Side-chain replacements in a minibinder against an NYN domain-containing protein

The target was an NYN domain-containing protein from Bacteria candidate phyla.

Target sequence: MNPTQHKEQRVGIFVDVQNMYYSAKNLYQSKVDFSKIMNAAVSGRKLVRAFAYVIRADVGAEKEFFEALNKIGFEVREKELQIFYGGAKKGDWDVGLCMDAVRMMSKLDVMVLVSGDGDYTDLLEFARSQGVRTEVIAFGKTGSARLFDKADEVVDMSQSPQKFLIRSVRPVRNTSPEQKTHGNNGSNRENRGETHKETINGVVPEGPDNPAE

Starting binder sequence: MKKDENGTYYISFKDGGIEYKFYFKDNIVKVDLYVNGELYHSQTSDEDFTPEQFLNFAKAVARIVIRILKRH

Backbone model:
Amino acid sequence: MNPTQHKEQRVGIFVDVQNMYYSAKNLYQSKVDFSKIMNAAVSGRKLVRAFAYVIRADVGAEKEFFEALNKIGFEVREKELQIFYGGAKKGDWDVGLCMDAVRMMSKLDVMVLVSGDGDYTDLLEFARSQGVRTEVIAFGKTGSARLFDKADEVVDMSQSPQKFLIRSVRPVRNTSPEQKTHGNNGSNRENRGETHKETINGVVPEGPDNPAE
Amino acid sequence: MKKDENGTYYISFKDGGIEYKFYFKDNIVKVDLYVNGELYHSQTSDEDFTPEQFLNFAKAVARIVIRILKRH
């Protein structure tokens, strides 16, 4: 057990699903296993509440994913993608996540943020000012160094990605006249029927215009 | 920070077409965020804040949201 972790600590968990989705996709062409995220975030402590924040691009297409998150123990906050004038082009959950985090801090010993997005650095500073321990779970290869500097602990999923990703290994088939062609479905739900055509979230690319942060 | 005639404290931030209004009354916080005059997000706390927690919360949230909306 980490010396700064105690099983009596009250933990609140806040998951930026899009950040996790795009990081895992870009780095590993894989999907995140949110049950592993929950286990790592709780770390044998007392879970107060766990939130997962998603942008719903198509209501019907994301129901199975939301149900899976609920089954793991996440309370799903969903918002539809909206297009605004003046350059704001998508909904996001940064204000809603911060509101939930601040509302709960008096009941938390630990705030776990599951995101590498440096825009949450000031939230970590605020939590620490309230006496709350800050922990971050993120992919270190894409995460913000500034964010990590303000966390009391970082779980870097890039150090053991197989621990946090859904496996998508398909065995090579035995001899067939037409060998070599694997059905390269790519997702860990390969062979998943057709019941849906959607990704986990509103698949809006979020490449920054200024990568030189 | 300002106070209206109903006893509600508020902080307003404006940056281009983005306006954030944070309200504080009876230890309850409400946040309204407008983009080009249209309401983008609204949320009310269900737990009490002290005045200091409100100020710190408003500054932190506004900073985070400004960066996200300006990355356009």

Nothing was measured experimentally: all structures and effects on binding were computed predictions.

(1) When Phe57→Ser was modeled in the binder's helix, the stability of the complex was essentially unaffected. Phe57 had rested against target Met99, Val102 and Phe126, whereas serine only grazed target Arg103, which lost its salt bridge to binder Asp46. The binder shifted, perhaps compensating for the missing ring. The starting design remained the incumbent.

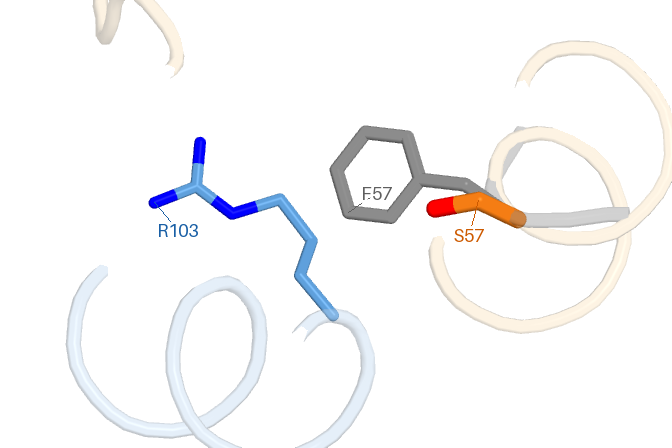
Phe57→Ser near target Arg103, with the earlier binder laid onto the new pose, the old side chain gray, the new one orange and the target blue. Throughout, dashed lines are the polar contacts of just the one model drawn; the text goes by what most predictions agree on, which may be fewer bonds.

(2) The mutant combining Leu33→Met in strand 4 with Ala60→Lys in the helix was predicted to bind less tightly than the incumbent and was dropped. Leu33 had lightly touched target Val95, and Ala60 had lain against target Asp122. The mutant could not be placed reliably on the target, so its contacts offered no explanation.

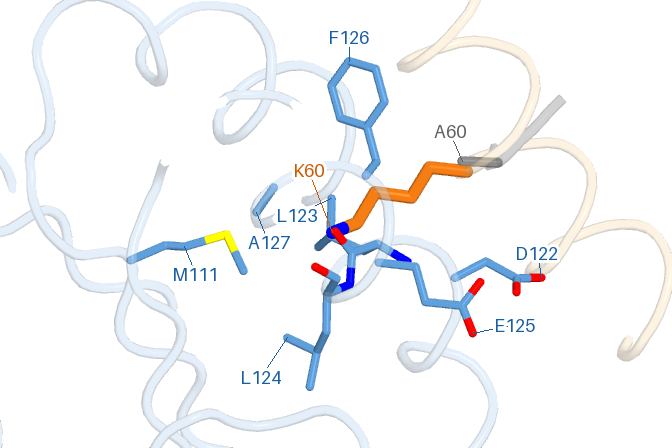
Ala60→Lys, laid onto the earlier pose, among target residues including Asp122, Leu123 and Phe126.

(3) When Ile68→Asn was introduced into the helix, predicted binding improved greatly. Isoleucine had pressed against target Asp94; asparagine instead met target Asp119 and made a backbone hydrogen bond to target Asp122. The binder moved, its Glu47 taking over the salt bridge to target Arg103 and its Arg71 reaching target Arg146. The gain may have owed as much to this repositioning as to the polar side chain. This mutant became the incumbent.

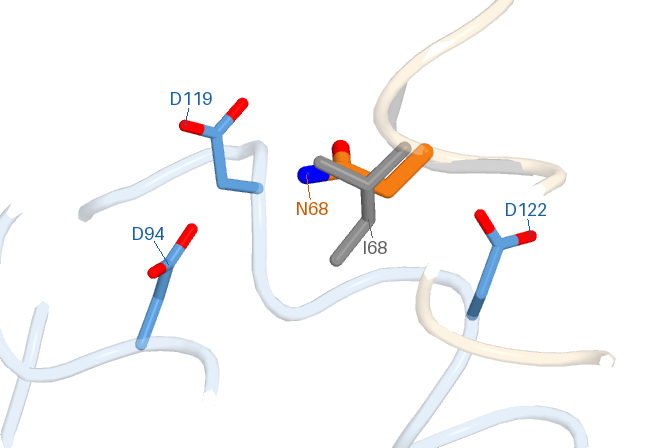
Ile68→Asn with target Asp94, Asp119 and Asp122, the earlier binder laid onto the new pose.

(4) Modeling Leu33→Val in strand 4 destabilized the complex. Leucine had skimmed target Val95, and valine skimmed both Val95 and Met99. As the pose shifted, binder Tyr40 and His41 gained hydrogen bonds to target Asp94 and Lys79, while binder Arg71 left target Arg146. These mixed changes did not clearly explain the decline, and Leu33 stayed.

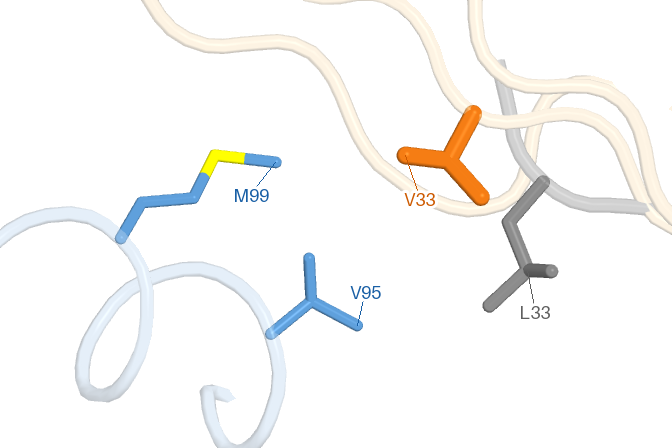
Leu33→Val beside target Val95 and Met99.

(5) The mutant carrying Glu38→Ile and Gln43→Leu, both in strand 5, was expected to bind far less tightly than the incumbent and was discarded. Glu38 had scarcely reached target Tyr85, while Gln43 had lain against target Met99. No dependable pose emerged, and the effects of the two replacements could not be separated here.

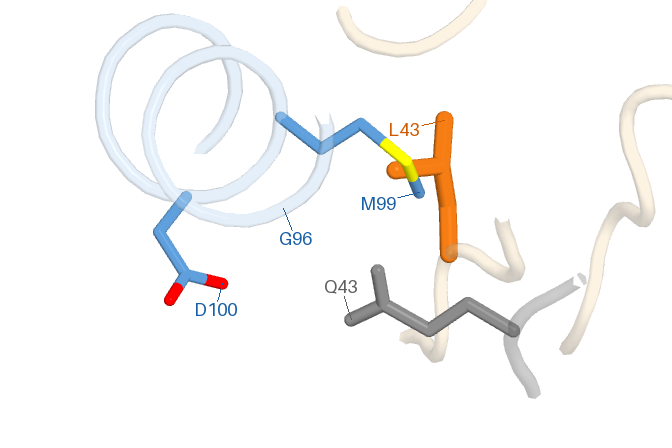
Gln43→Leu, laid onto the earlier pose, with target Gly96, Met99 and Asp100.

(6) With Phe57→Tyr introduced into the helix, computed binding improved. The ring kept its contacts with target Val102 and Arg103, and the residue now hydrogen-bonded to the backbone of target Met99. Binder Leu33 and Tyr40 settled against target Val95, and binder Gln43 bonded to target Asp100. The hydroxyl probably added a polar anchor while preserving aromatic packing. Tyr57 was carried forward.

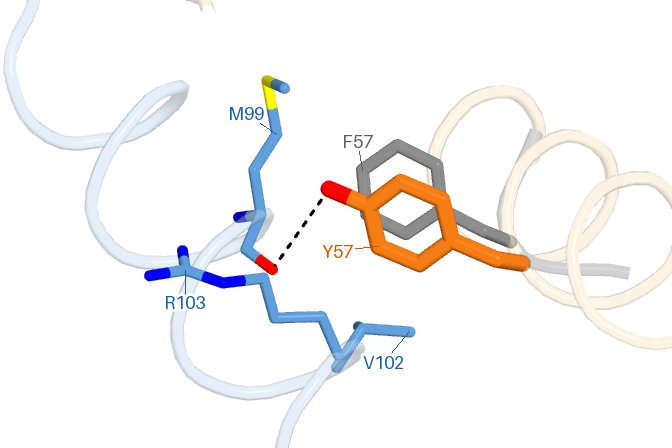
Phe57→Tyr with target Met99, Val102 and Arg103.

(7) When Leu33→Val and Asn68→Ile were modeled together, the complex was stabilized. Val33 withdrew from target Val95 and only brushed Met99. The restored Ile68 gave up a hydrogen bond to target Asp94 but packed against both Asp94 and Asp119. Binder His41 closed onto target Gly96 and Met99, and binder Gln43 bonded to the backbone of that glycine. Both residues were adopted. Since each had been the poorer option earlier, their value apparently depended on the surrounding sequence.

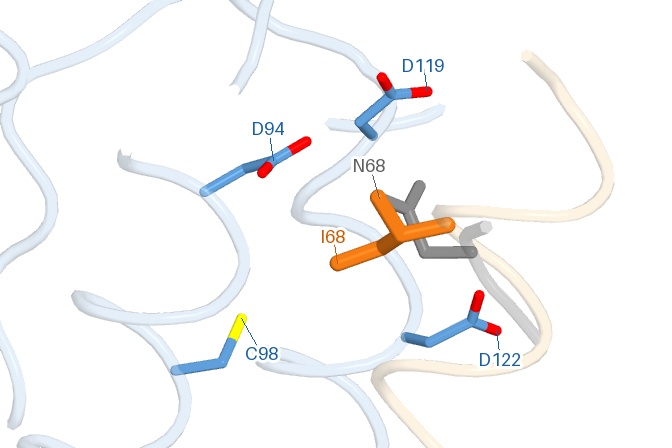
Asn68→Ile among target Asp94, Cys98, Asp119 and Asp122.

(8) Taken as a pair, Glu47→Ala in a loop and Ala60→Val in the helix were predicted to give tighter binding than the incumbent. Ala47 surrendered the salt bridge to target Arg103, but binder Asp46 and Phe49 engaged that arginine, and binder Ser45 bonded to target Arg77. Val60 reached target Val102 in addition to Phe126, plausibly filling this hydrophobic patch better than alanine. Neither replacement could be credited separately, and both were kept.

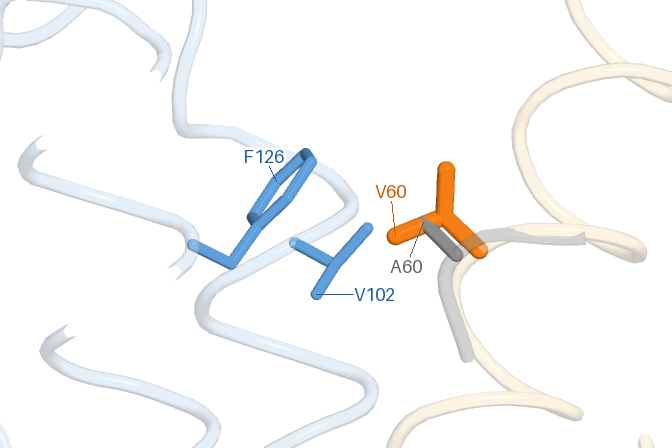
Ala60→Val with target Val102 and Phe126.

(9) When Glu38→Ile was introduced alone, predicted binding held steady, and the incumbent stood. Glutamate had made no lasting contact, and isoleucine merely grazed target Phe84. This tolerance pointed to Gln43→Leu as the likelier liability in mutant 5, although the background had since changed.

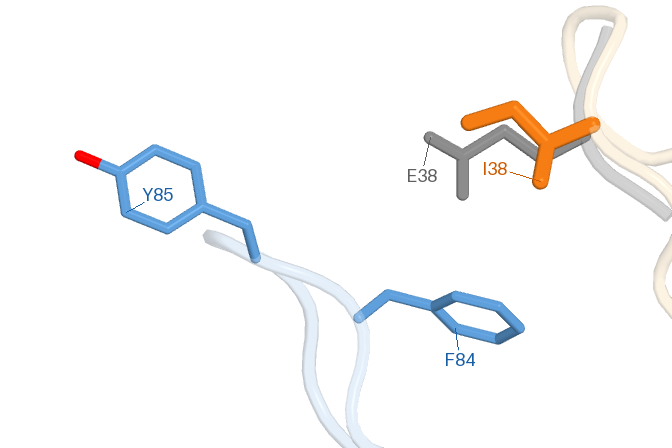
Glu38→Ile near target Phe84 and Tyr85.

(10) Modeling Ser45→Gly in strand 5 with Phe49→Trp in the following loop left the complex about as stable. Glycine lost serine's hydrogen bond to target Arg77, but the backbone of binder Thr44 supplied another, and tryptophan leaned on target Arg103 as phenylalanine had. The exchanges seemed to balance, even though binder Tyr40 lost its bond to target Asp94. Neither replacement was retained.

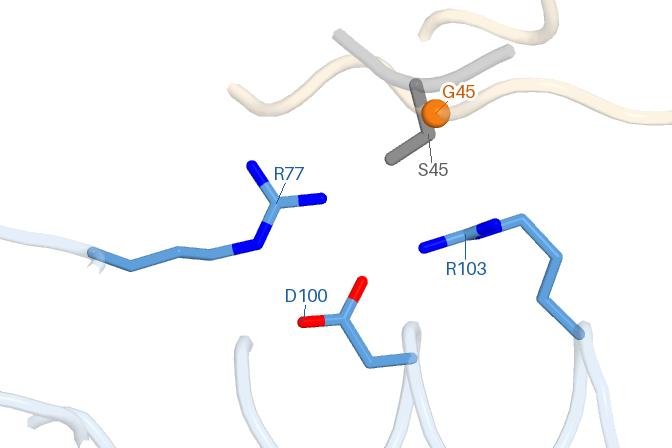
Ser45→Gly with target Arg77, Asp100 and Arg103.

(11) Taken alone, Leu39→Met in strand 5 gave a mutant expected to bind about as tightly as the incumbent. Leucine had hardly touched target Gln82, and methionine found no steady partner, suggesting a peripheral position. Leu39 was left in place.

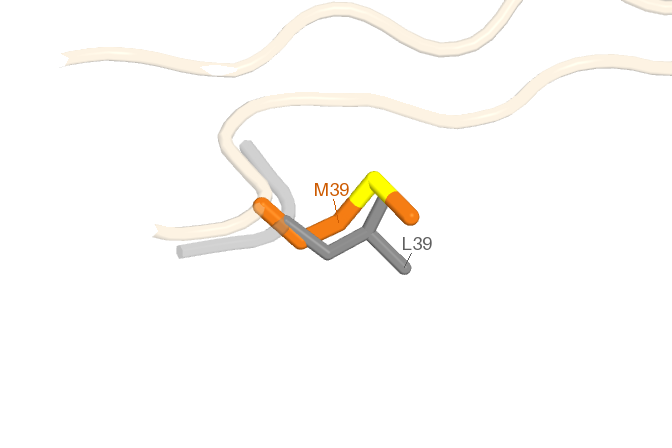
Leu39→Met, with no target residue near enough to draw.

(12) On introduction of Asp46→Ile into strand 5, computed binding changed little. The backbone hydrogen bond to target Arg103 gave way to a glancing contact, possibly offset by binder Ala47 settling against that arginine and binder Glu38 against target Phe84. The incumbent was retained.

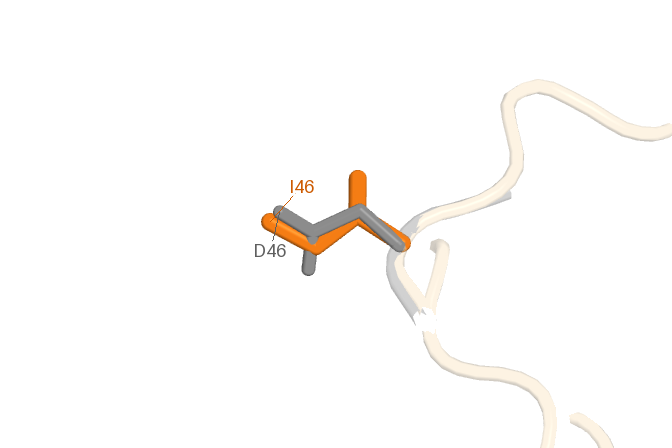
Asp46→Ile, shown without target residues because none lay close enough.

(13) When Tyr40→Lys and Gln43→Met were modeled in strand 5, the complex was severely destabilized. Tyr40 had bonded to target Asp94 and covered Val95, whereas lysine lay against target Phe84. Methionine still packed against target Gly96 and Met99, and added Trp93, but lacked glutamine's hydrogen bonds to Gly96 and Asp100. Binder His41 also lost packing. Nonpolar bulk apparently could not substitute for this network, and the pair was rejected.

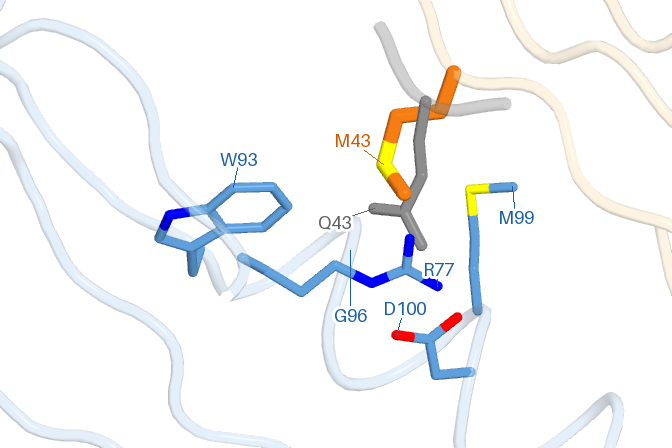
Gln43→Met among target Arg77, Trp93, Gly96, Met99 and Asp100.

(14) The mutant with Tyr40→Asn and His41→Met was predicted to bind far less tightly than the incumbent and was set aside. Asn40 lost target Asp94 and Val95, only skimming Gln82. Met41 held target Val95 and Met99 but lacked histidine's contacts with Trp93 and Gly96 and its hydrogen bond to Lys79. Both original rings combined packing with hydrogen bonding, which probably suited this mixed surface, though their separate contributions remained unresolved.

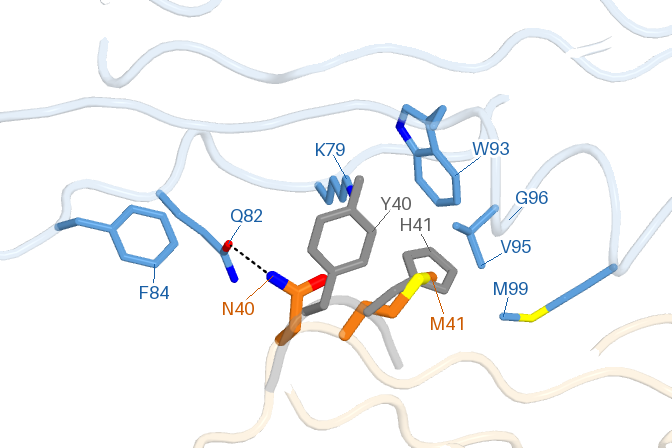
Tyr40→Asn and His41→Met with target residues including Lys79, Gln82, Trp93, Val95 and Met99.

(15) When Glu38→Asp was introduced, predicted binding stayed level. Neither acid made persistent contact with the target, so shortening the side chain presumably cost nothing. The incumbent was unchanged.

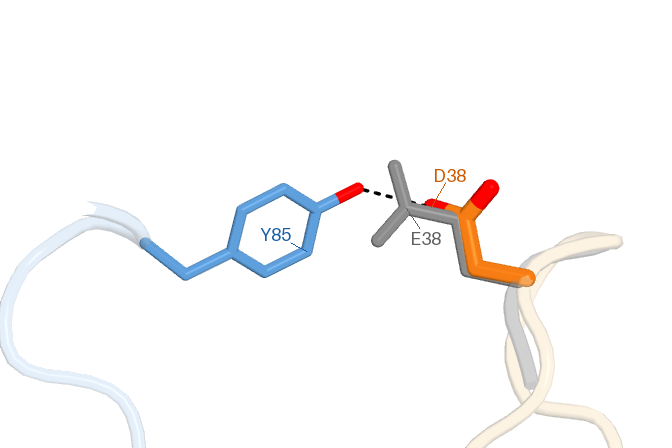
Glu38→Asp near target Tyr85.

(16) Modeling Val60→Thr in the helix left the complex essentially unaffected. Threonine has nearly the same branched shape as valine and met the same target residues, Val102 and Phe126, suggesting that fit mattered more here than strict hydrophobicity. Val60 was kept.

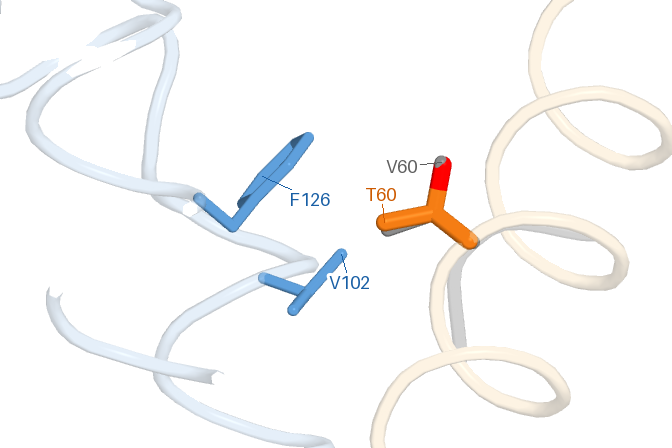
Val60→Thr beside target Val102 and Phe126.

(17) The helix mutant bearing Ile64→Ser and Arg67→Glu was expected to bind much less tightly than the incumbent. Ile64 had nestled against target Cys98 and Phe126, while serine only brushed target Asp122. Glu67 replaced arginine's salt bridge to that aspartate with a close approach of negative charges. Lost packing and repulsion were both plausible causes, and neither replacement was adopted.

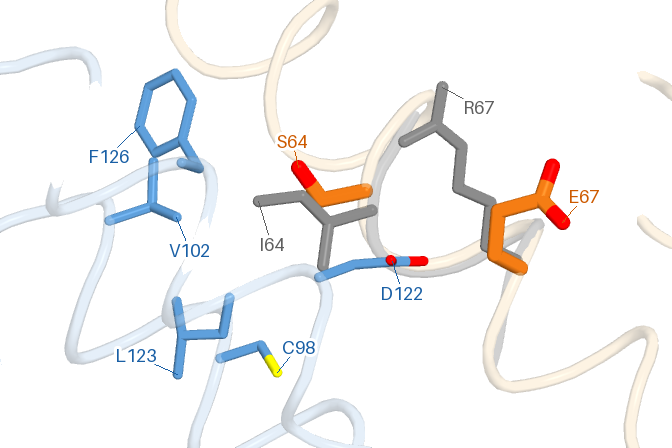
Ile64→Ser and Arg67→Glu with target Cys98, Val102, Asp122, Leu123 and Phe126.

(18) When Ser45→Asp and Ile68→Asn were introduced together, computed binding declined. Asp45 exchanged serine's hydrogen bond for salt bridges with target Arg77 and Arg103, but sat near the like charge of target Asp100. Asn68 bonded to the backbone of target Asp119 and left Asp94. Binder His41 lost target Met99, and binder Gln43 lost target Gly96. These costs may have outweighed the new polar contacts, and the pair was dropped.

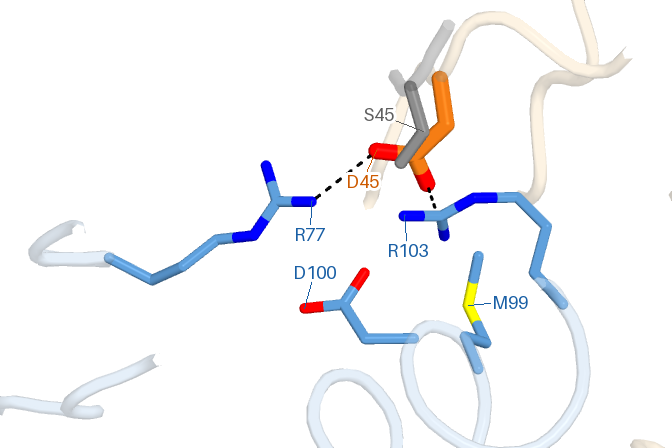
Ser45→Asp among target Arg77, Met99, Asp100 and Arg103.

The best design overall was mutant 8, predicted to bind far better than the start. It carried Leu33→Val, Glu47→Ala, Phe57→Tyr and Ala60→Val, with position 68 returned to isoleucine.

Final binder sequence: MKKDENGTYYISFKDGGIEYKFYFKDNIVKVDVYVNGELYHSQTSDADFTPEQFLNYAKVVARIVIRILKRH

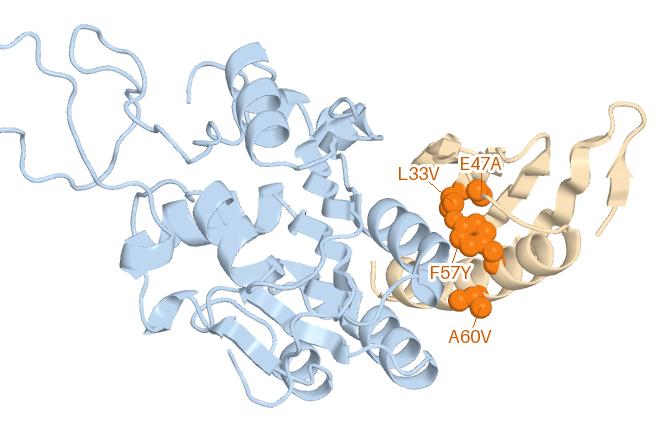
The final complex, with the target pale blue, the binder pale orange and side chains differing from the start as orange spheres.

The predictions favored a binder that covered the target's hydrophobic Val95, Cys98, Met99, Val102 and Phe126 while satisfying the polar groups around them. On the binder helix, this meant tyrosine at 57, a small branched residue such as valine or threonine at 60, and aliphatic side chains at 61, 64 and 65. Positive charges at binder positions 67 and 71 complemented the acidic patch of target Asp119 and Asp122. On strand 5, the favored side chains both packed and hydrogen-bonded, with Tyr40, His41 and Gln43 bonding to target Asp94, Lys79 and Asp100, respectively.

Binder positions 38, 39, 46 and 49 tolerated the replacements tried, whereas preferences at 33 and 68 depended on context. The changes to avoid, all inferred from paired replacements, were removing the rings at 40 and 41, making 43 nonpolar, shrinking 64 to serine, placing lysine at 60, and setting an acid at 45 or 67 beside the target's aspartates.